Q: What surface does this nanobody cover on its target, a DUF2911 domain-containing protein from Flavobacteriales?

Target sequence: MKKLLFALCISASALGFAQDYSVPAASPRQKVEQQFSMSKISIDYGRPGVKGRKIFGELVPYGQVWRAGANSSTKITFGQSVNFGGKTVPAGTYGLFIIPTEKEWKVILNKDFQQWGAYTYDPKQDVVDVTVPVNKLADKQEWFEITLNPTDENSGNLVIKWDMAEAEVALKPAKLDAVIKISDKLKEIKKIETDAAKAKS

Starting nanobody: EVQLVESGGGLVQPGRSLTLSCAASGSIFDVYISGWYRQAPGKQRELVAAIKDGITNYADSVKGRFTISRDNAKNSIYLQMNSLRPEDTALYYCARISILIIGYAYWGQGTQVTVSS

Computed backbone of the complex, before any changes:
Amino acid sequence: MKKLLFALCISASALGFAQDYSVPAASPRQKVEQQFSMSKISIDYGRPGVKGRKIFGELVPYGQVWRAGANSSTKITFGQSVNFGGKTVPAGTYGLFIIPTEKEWKVILNKDFQQWGAYTYDPKQDVVDVTVPVNKLADKQEWFEITLNPTDENSGNLVIKWDMAEAEVALKPAKLDAVIKISDKLKEIKKIETDAAKAKS
Amino acid sequence: EVQLVESGGGLVQPGRSLTLSCAASGSIFDVYISGWYRQAPGKQRELVAAIKDGITNYADSVKGRFTISRDNAKNSIYLQMNSLRPEDTALYYCARISILIIGYAYWGQGTQVTVSS
């Protein structure tokens, strides 16, 4: 009886944990956190589906500012200064926007990001923009997706896919020599802590 | 192409209620939010209430007094305004605003709500 009641309480507790329930979203939000160099990059964005619609050139018109996601702004947070497609961006949180054309996407980082229901965009708050080629996907990407693909310990690609289109922005540390120096100092600190722990054990 | 027509505004006494309606004609992509916005004389236009897919957002000044609802079959939204106050006096706009594209929106002409004794 206690075990059955405990199982029911666990089920009710699971429903209690799921009391963060919401109406299923047409464009679910996703938060991704990726280790990058000596820090982290996180992305918080809405994921609209294609749902049998024509996307680029219709739902997302060419030459217009697309919020690269849905609802609240797509937010990207850099835990350190980065080189974003050849341009330096300080550590911090930015709104991510795209102006698509058929052959290339202009990817924009902006200091402002929009609240739900009060959508604005001020190009004076743009930090950087970079233009990258659009690649055709072999398979349709139904749900809009942003991923971070490592290329080595300090570098990666920001990959943006939807429908039949893909674009990539290269990510590197803003100053690799500074990262190396900081990493060496962090290793020295770790060695001191490890040596102290061994001496006490 | 797309037209939004507000109705239900008027002059009312404080503490009374009004219901605003907004019907849309024409086709609107399902990637627009629906909302009510208001502009008082000398003020900037502000969000009152927004709705999409059963999810709502309200300005703090109206929370608990105003309720937004949507009838998908009629392509209409409503604003139930209870316990009206003089500071609710404004021109009320119905809008459909793109969740994808900056600057893409449809606005009604507005309906005046005046709350005074």

A: Mostly loops. The binder's CDR3 lies along target V65 to N71, CDR1 reaches target L59, and CDR2 meets target W116. These structures and every outcome come from computed predictions, with no laboratory measurement behind them.

Q: Binder I99 touches target N71 and Y119, and binder L100 touches target P48, L59 and A70. Does I99→Y with L100→I strengthen or weaken the complex?

A: It weakens the predicted complex greatly. No reliable pose emerges, so neither replacement can be singled out. The start remains the working design.

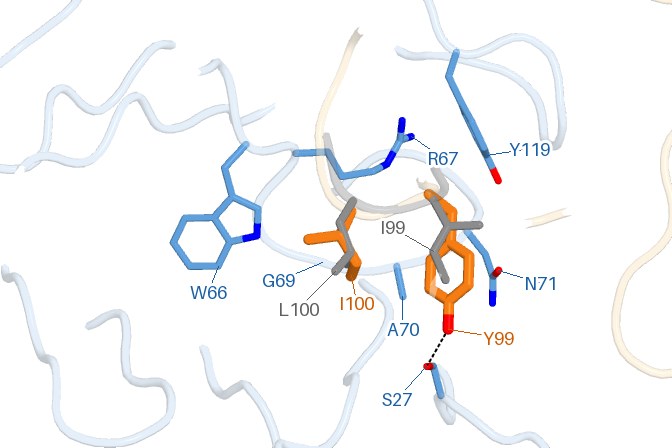
I99→Y and L100→I near target R67, N71 and Y119, with old side chains gray, new ones orange and target residues blue. The close-ups each come from a single predicted structure, whose polar contacts are dashed; the text goes by what most predictions agree on, which may be fewer bonds.

Q: Binder A50 contacts target W116, and I101 contacts target V60, P61 and W66. Is the A50→R, I101→Y variant a better binder than the working design?

A: No, they're predicted to be on par, so neither replacement stays. R50 grazes target Y119, and Y101 keeps only target P61. Gains elsewhere, including a salt bridge, may offset lost hydrogen bonds.

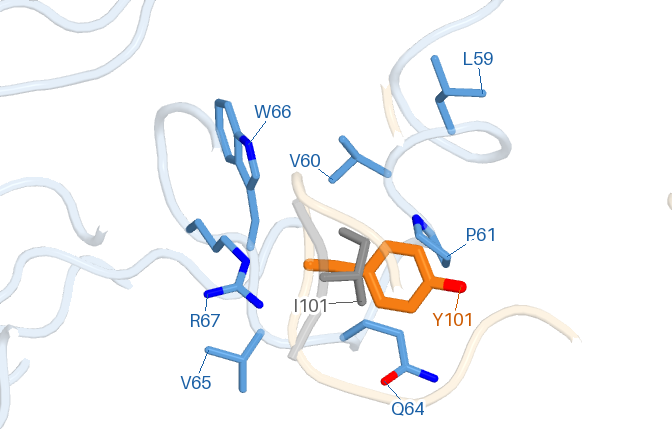
I101→Y beside target V60, P61 and W66.

Q: Binder F29 rests on target L59, and I101 on target V60, P61 and W66. How would you describe the impact of F29→S with I101→V?

A: Positive, by prediction, and both carry forward. S29 skims target R53 and L59, V101 keeps target V60 and P61, and binder L100 gains target W162. Smaller side chains may let the loops settle, though either replacement could be responsible.

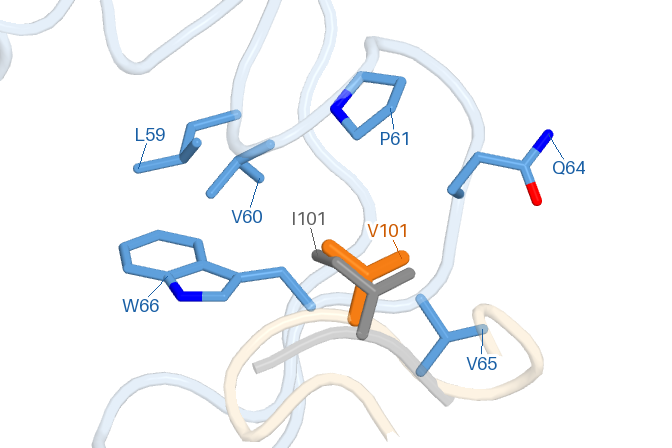
I101→V beside target V60, P61 and W66.

Q: Binder L100 now meets target P48, L59 and W162, while I102 meets target V65, F97, Y119 and Y121. Would ordering L100→V with I102→T give me a better binder?

A: No, a far worse one is predicted, with no dependable placement. Trimming two hydrophobic side chains plausibly removes too much packing.

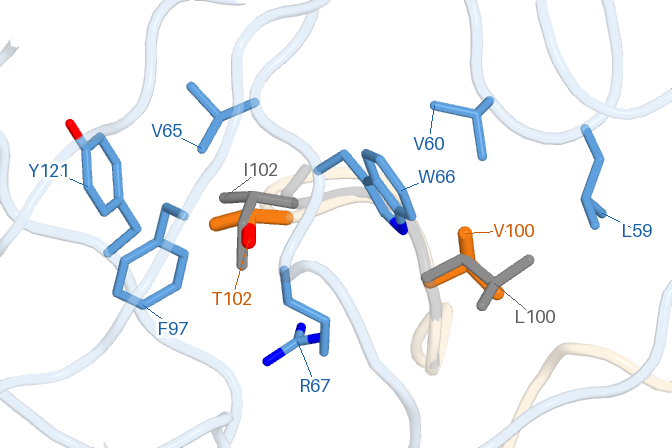
L100→V and I102→T among target L59, V65 and F97.

Q: Binder D53 brushes target V23 and A26, and I102 sits against target V65 and nearby aromatics. D53→Y with I102→W: gain, loss or wash?

A: A predicted wash, so neither is kept. Y53 leans on target A26, and W102 extends to target S73, Q114 and A118. There seems to be room for bulk, without a net reward.

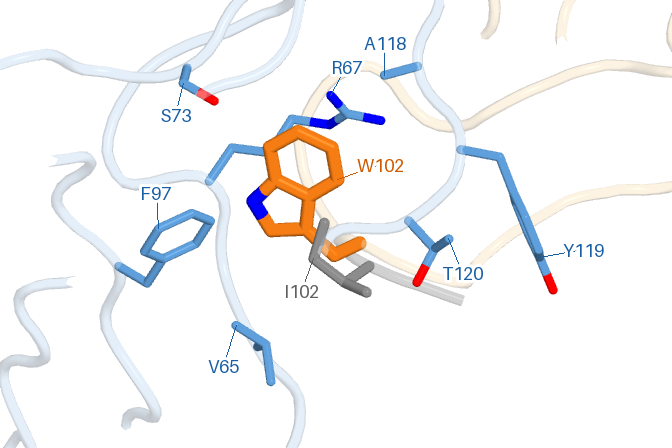
I102→W among target V65, S73, F97 and Y119.

Q: Does L100→V alone, shortening the side chain against target P48, L59 and W162, strengthen or weaken the complex?

A: It weakens the modelled complex. V100 keeps the backbone hydrogen bond with target R67 but loses that packing, which suggests leucine's reach matters.

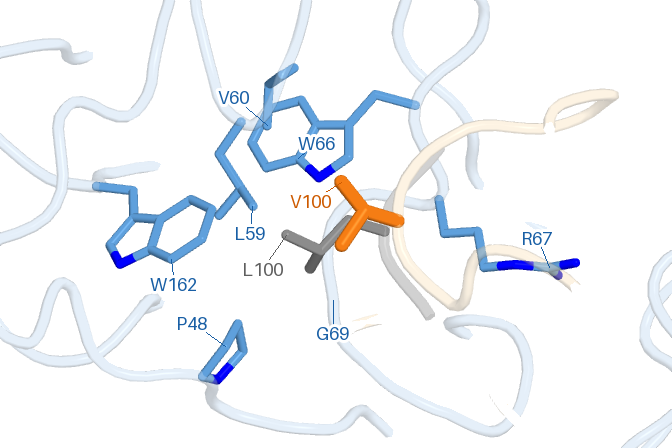
L100→V near target P48, L59 and W162.

Q: Binder N57 lies against target W116 and hydrogen-bonds to its backbone, while I102 contacts target V65 and the aromatics. Is the N57→K, I102→V variant a better binder?

A: No, predicted binding is comparable, and the working design stands. K57 still touches target W116, without the hydrogen bond. V102 retains target V65, F97 and Y121, apparently enough hydrophobic contact.

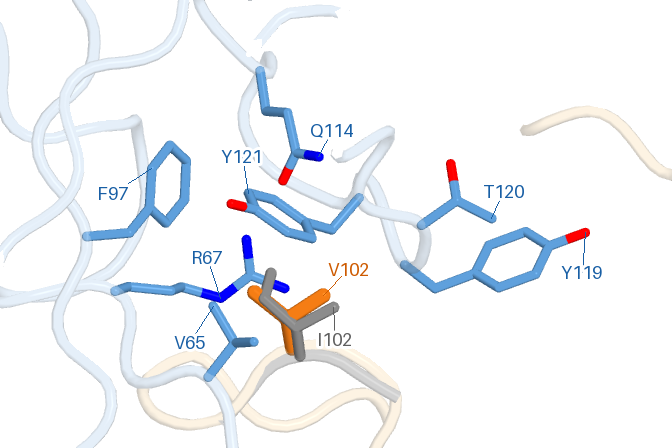
I102→V among target V65, F97 and Y121.

Q: What is the impact of N57→Y alone, at that same contact with target W116?

A: Negligible, the prediction says, so it isn't adopted. Y57 packs against the tryptophan without the hydrogen bond, and binder D30 gains a salt bridge to target K51. The hydrogen bond looks dispensable here.

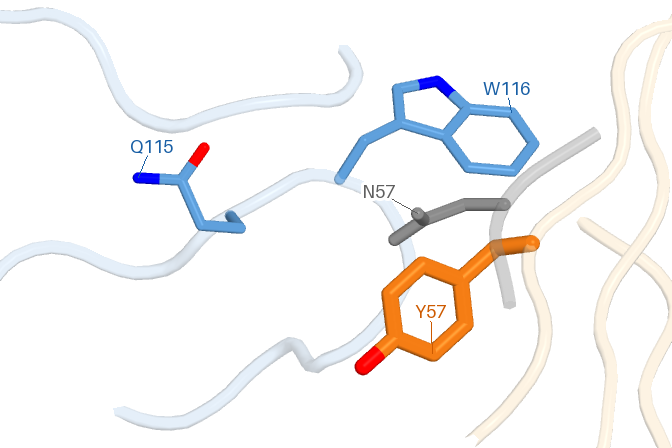
N57→Y beside target Q115 and W116.

Q: Binder I33 touches target W116 and Y119, and L100 touches target P48, L59 and W162. Would ordering I33→V with L100→D get me a better binder?

A: No, the expected binding is far worse, and the pose is unresolved. Burying a charge among hydrophobic residues is the likely cost, although the valine may contribute.

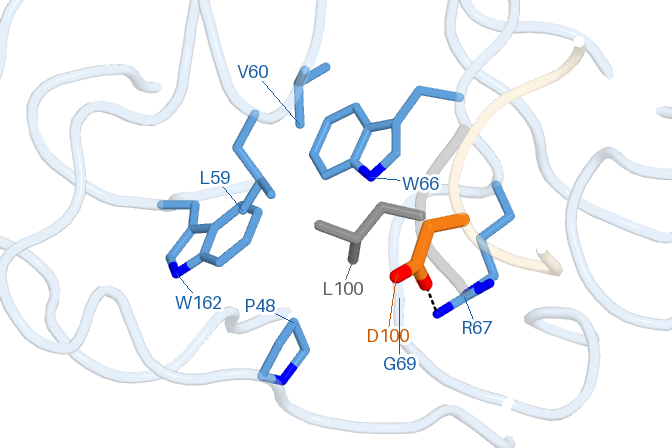
L100→D near target P48, L59 and W162.

Q: Binder I55 lies on target W116, and I102 on target V65 and its aromatic neighbours. I55→F with I102→R: gain, loss or wash?

A: A large predicted loss, leaving no trustworthy pose. Since position 102 accommodates tryptophan, arginine's charge is more suspect than its size, but the phenylalanine isn't cleared.

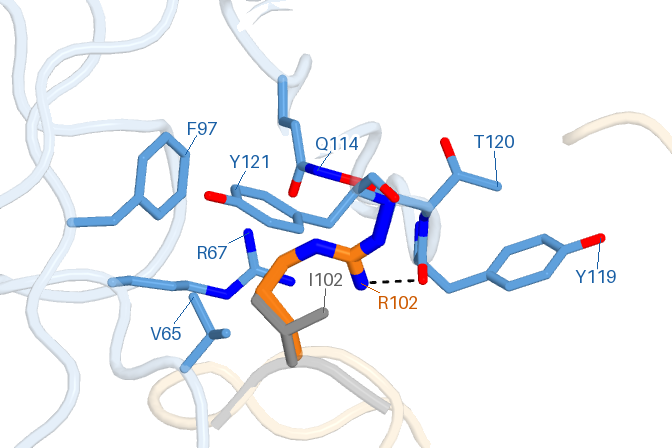
I102→R among target V65, R67 and F97.

Q: Binder T56 grazes target W116, and Y104 rests against target P61 and Q64. Does T56→R with Y104→K strengthen or weaken the complex?

A: It strengthens the computed complex, and both join the working design. R56 remains marginal, K104 hydrogen-bonds to the backbone of target E58 and L59, and binder D30 pairs with target K51. Lysine's amine probably suits those carbonyls, though its effect isn't isolated.

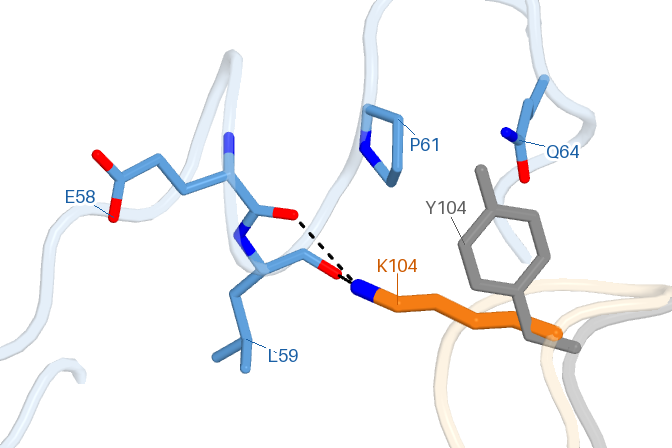
Y104→K near target E58, L59, P61 and Q64.

Q: Binder V31 touches target L59, and N57 bonds to target W116. Is the V31→A, N57→Y variant a better binder?

A: No, it's predicted to be poorer. Both keep their packing partners, while Y57 lacks the hydrogen bond. Because N57→Y alone is neutral in an earlier variant, suspicion falls on alanine's smaller surface.

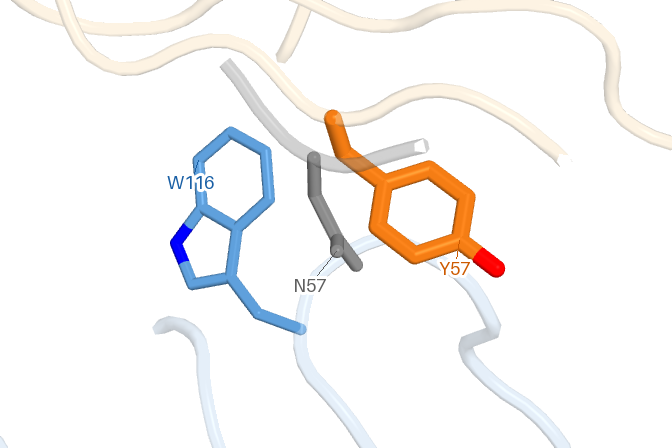
N57→Y beside target W116.

Q: Binder I99 contacts target A70, N71 and Y119, with backbone bonds to target R67 and N71. How would you describe the impact of I99→T?

A: Positive in the prediction, and it carries forward. T99 keeps the packing and now bonds to target N71's backbone through its hydroxyl. Binder K52 and S29 gain hydrogen bonds to target N71 and R53, respectively. A small polar side chain seems to fit this spot.

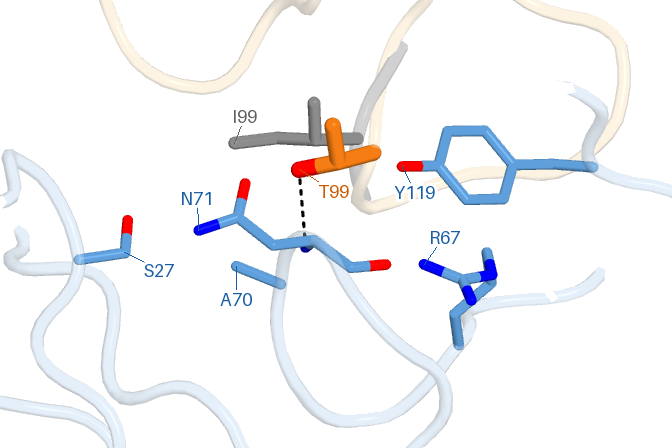
I99→T among target R67, A70, N71 and Y119.

Q: Binder N57 meets target W116, and L100 meets target P48, L59, A70 and W162. Would ordering N57→I with L100→D give me a better binder?

A: No, a much worse one is expected, with no credible pose. Both variants carrying D100 fare this way, consistent with a site that disfavors charge.

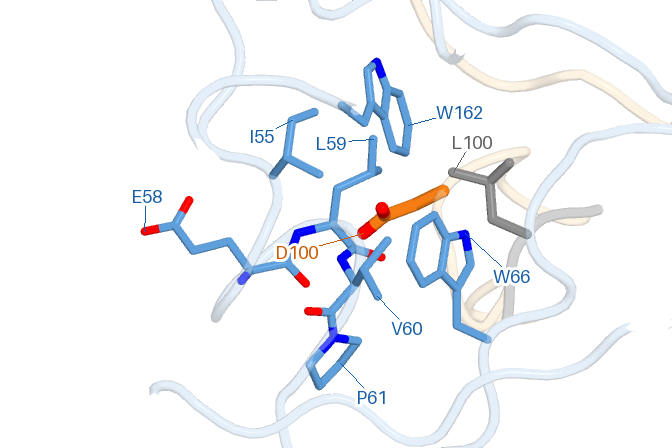
L100→D, laid onto the earlier design's pose, near target L59, W66 and W162.

Q: Binder N57 bonds to target W116, and S98 only brushes target Y119. N57→F with S98→M: gain, loss or wash?

A: A large computed loss. F57 contacts target Q115 and W116, and M98 reaches target L59, but binder S29 and D30 lose links to target R53, A26 and K51. Position 57 tolerates an aromatic elsewhere, so methionine may be displacing CDR1.

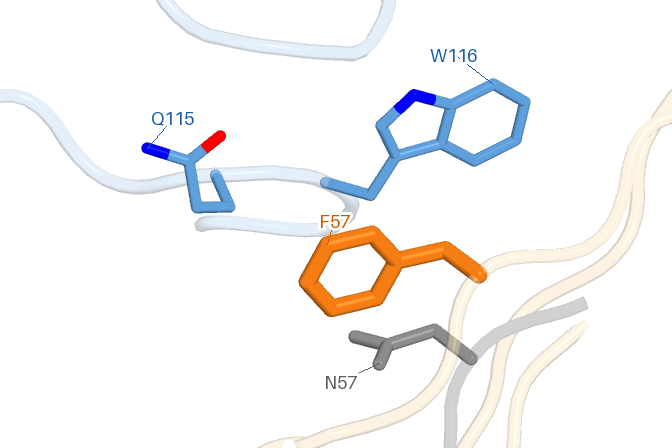
N57→F beside target Q115 and W116.

Q: Binder T99 touches target A70, N71 and Y119, and I102 touches target V65, R67 and Y119 to Y121. Does T99→L with I102→L strengthen or weaken the complex?

A: It sharply weakens predicted binding. L99 loses the hydrogen bond to target N71, as does binder K52, and neither leucine packs against target Y119. The missing hydroxyl and altered branching could both matter.

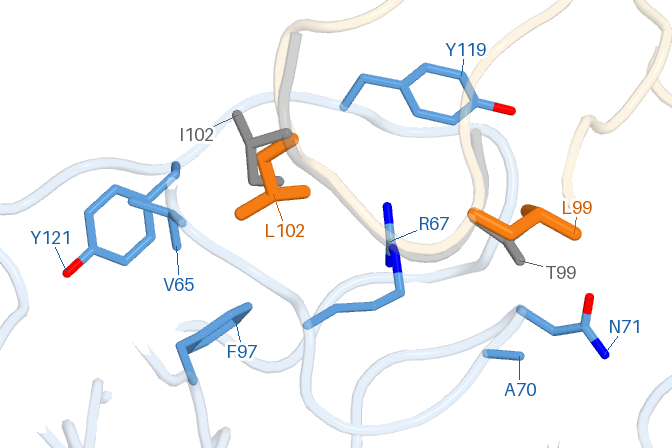
T99→L and I102→L among target V65, N71 and Y119.

Q: Binder T99 bonds to target N71, and V101 touches target V60 and P61. Is the T99→I, V101→I variant a better binder?

A: No, it's predicted to be far poorer. I101 adds target Q64 and W66, but binder S29 and K52 lose their hydrogen bonds. Undoing the favorable threonine probably explains at least part of the drop.

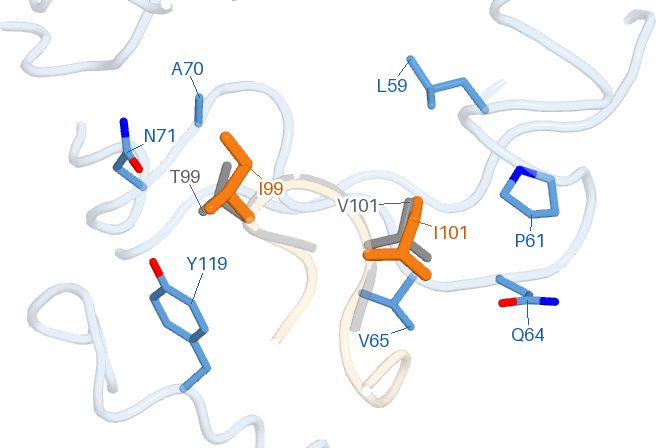
T99→I and V101→I near target P61, Q64 and N71.

Q: Binder I55 rests on target W116, and S98 skims target Y119. What is the impact of I55→L with S98→G?

A: Strongly negative, as modelled. L55 keeps target W116, and G98's backbone bonds to target R67, but binder S29, D30 and L47 lose contacts. Glycine might loosen CDR3, though the contacts don't settle the cause.

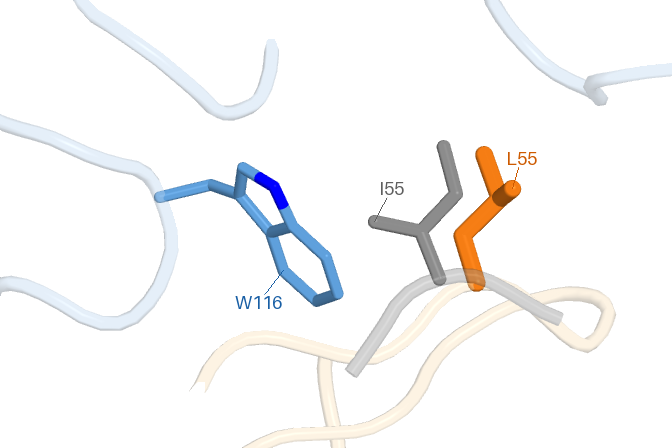
I55→L beside target W116.

Q: Which design comes out best overall?

A: The one carrying F29→S, T56→R, I99→T, I101→V and Y104→K. It is predicted to bind far better than the start, with a confidently modelled interface.

Its sequence: EVQLVESGGGLVQPGRSLTLSCAASGSISDVYISGWYRQAPGKQRELVAAIKDGIRNYADSVKGRFTISRDNAKNSIYLQMNSLRPEDTALYYCARISTLVIGKAYWGQGTQVTVSS

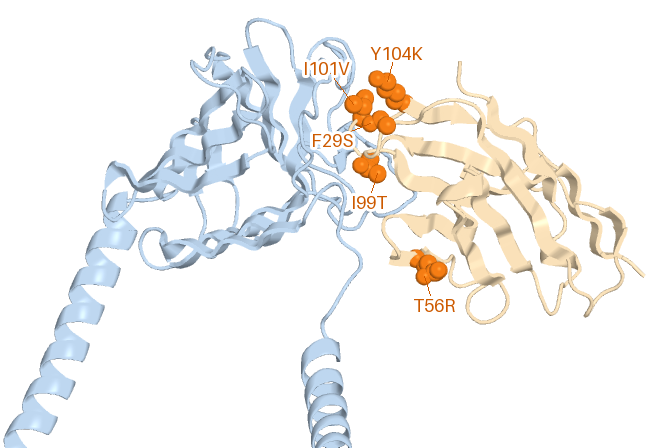
The whole final complex, target pale blue and binder pale orange, with side chains that differ from the start as orange spheres.

Q: What does this target want from a binder?

A: The predictions favor a CDR3 whose backbone bonds to target V65 and R67. The clearest side-chain preferences are threonine at binder position 99, bonding to target N71, and leucine at 100, reaching target P48, L59 and W162. Position 102 accepts hydrophobic residues as different as valine and tryptophan. Binder S29 with V101, and R56 with K104, are favored as pairs. Binder I33, A50, I55 and N57 surround target W116, with some latitude at 57.

The predictions argue against shortening binder L100. On the less direct evidence of paired replacements, they also discourage charge at 100 or 102, larger residues at 99, alanine at 31, and methionine or glycine at 98. Added bulk and extra contacts do not by themselves improve predicted binding.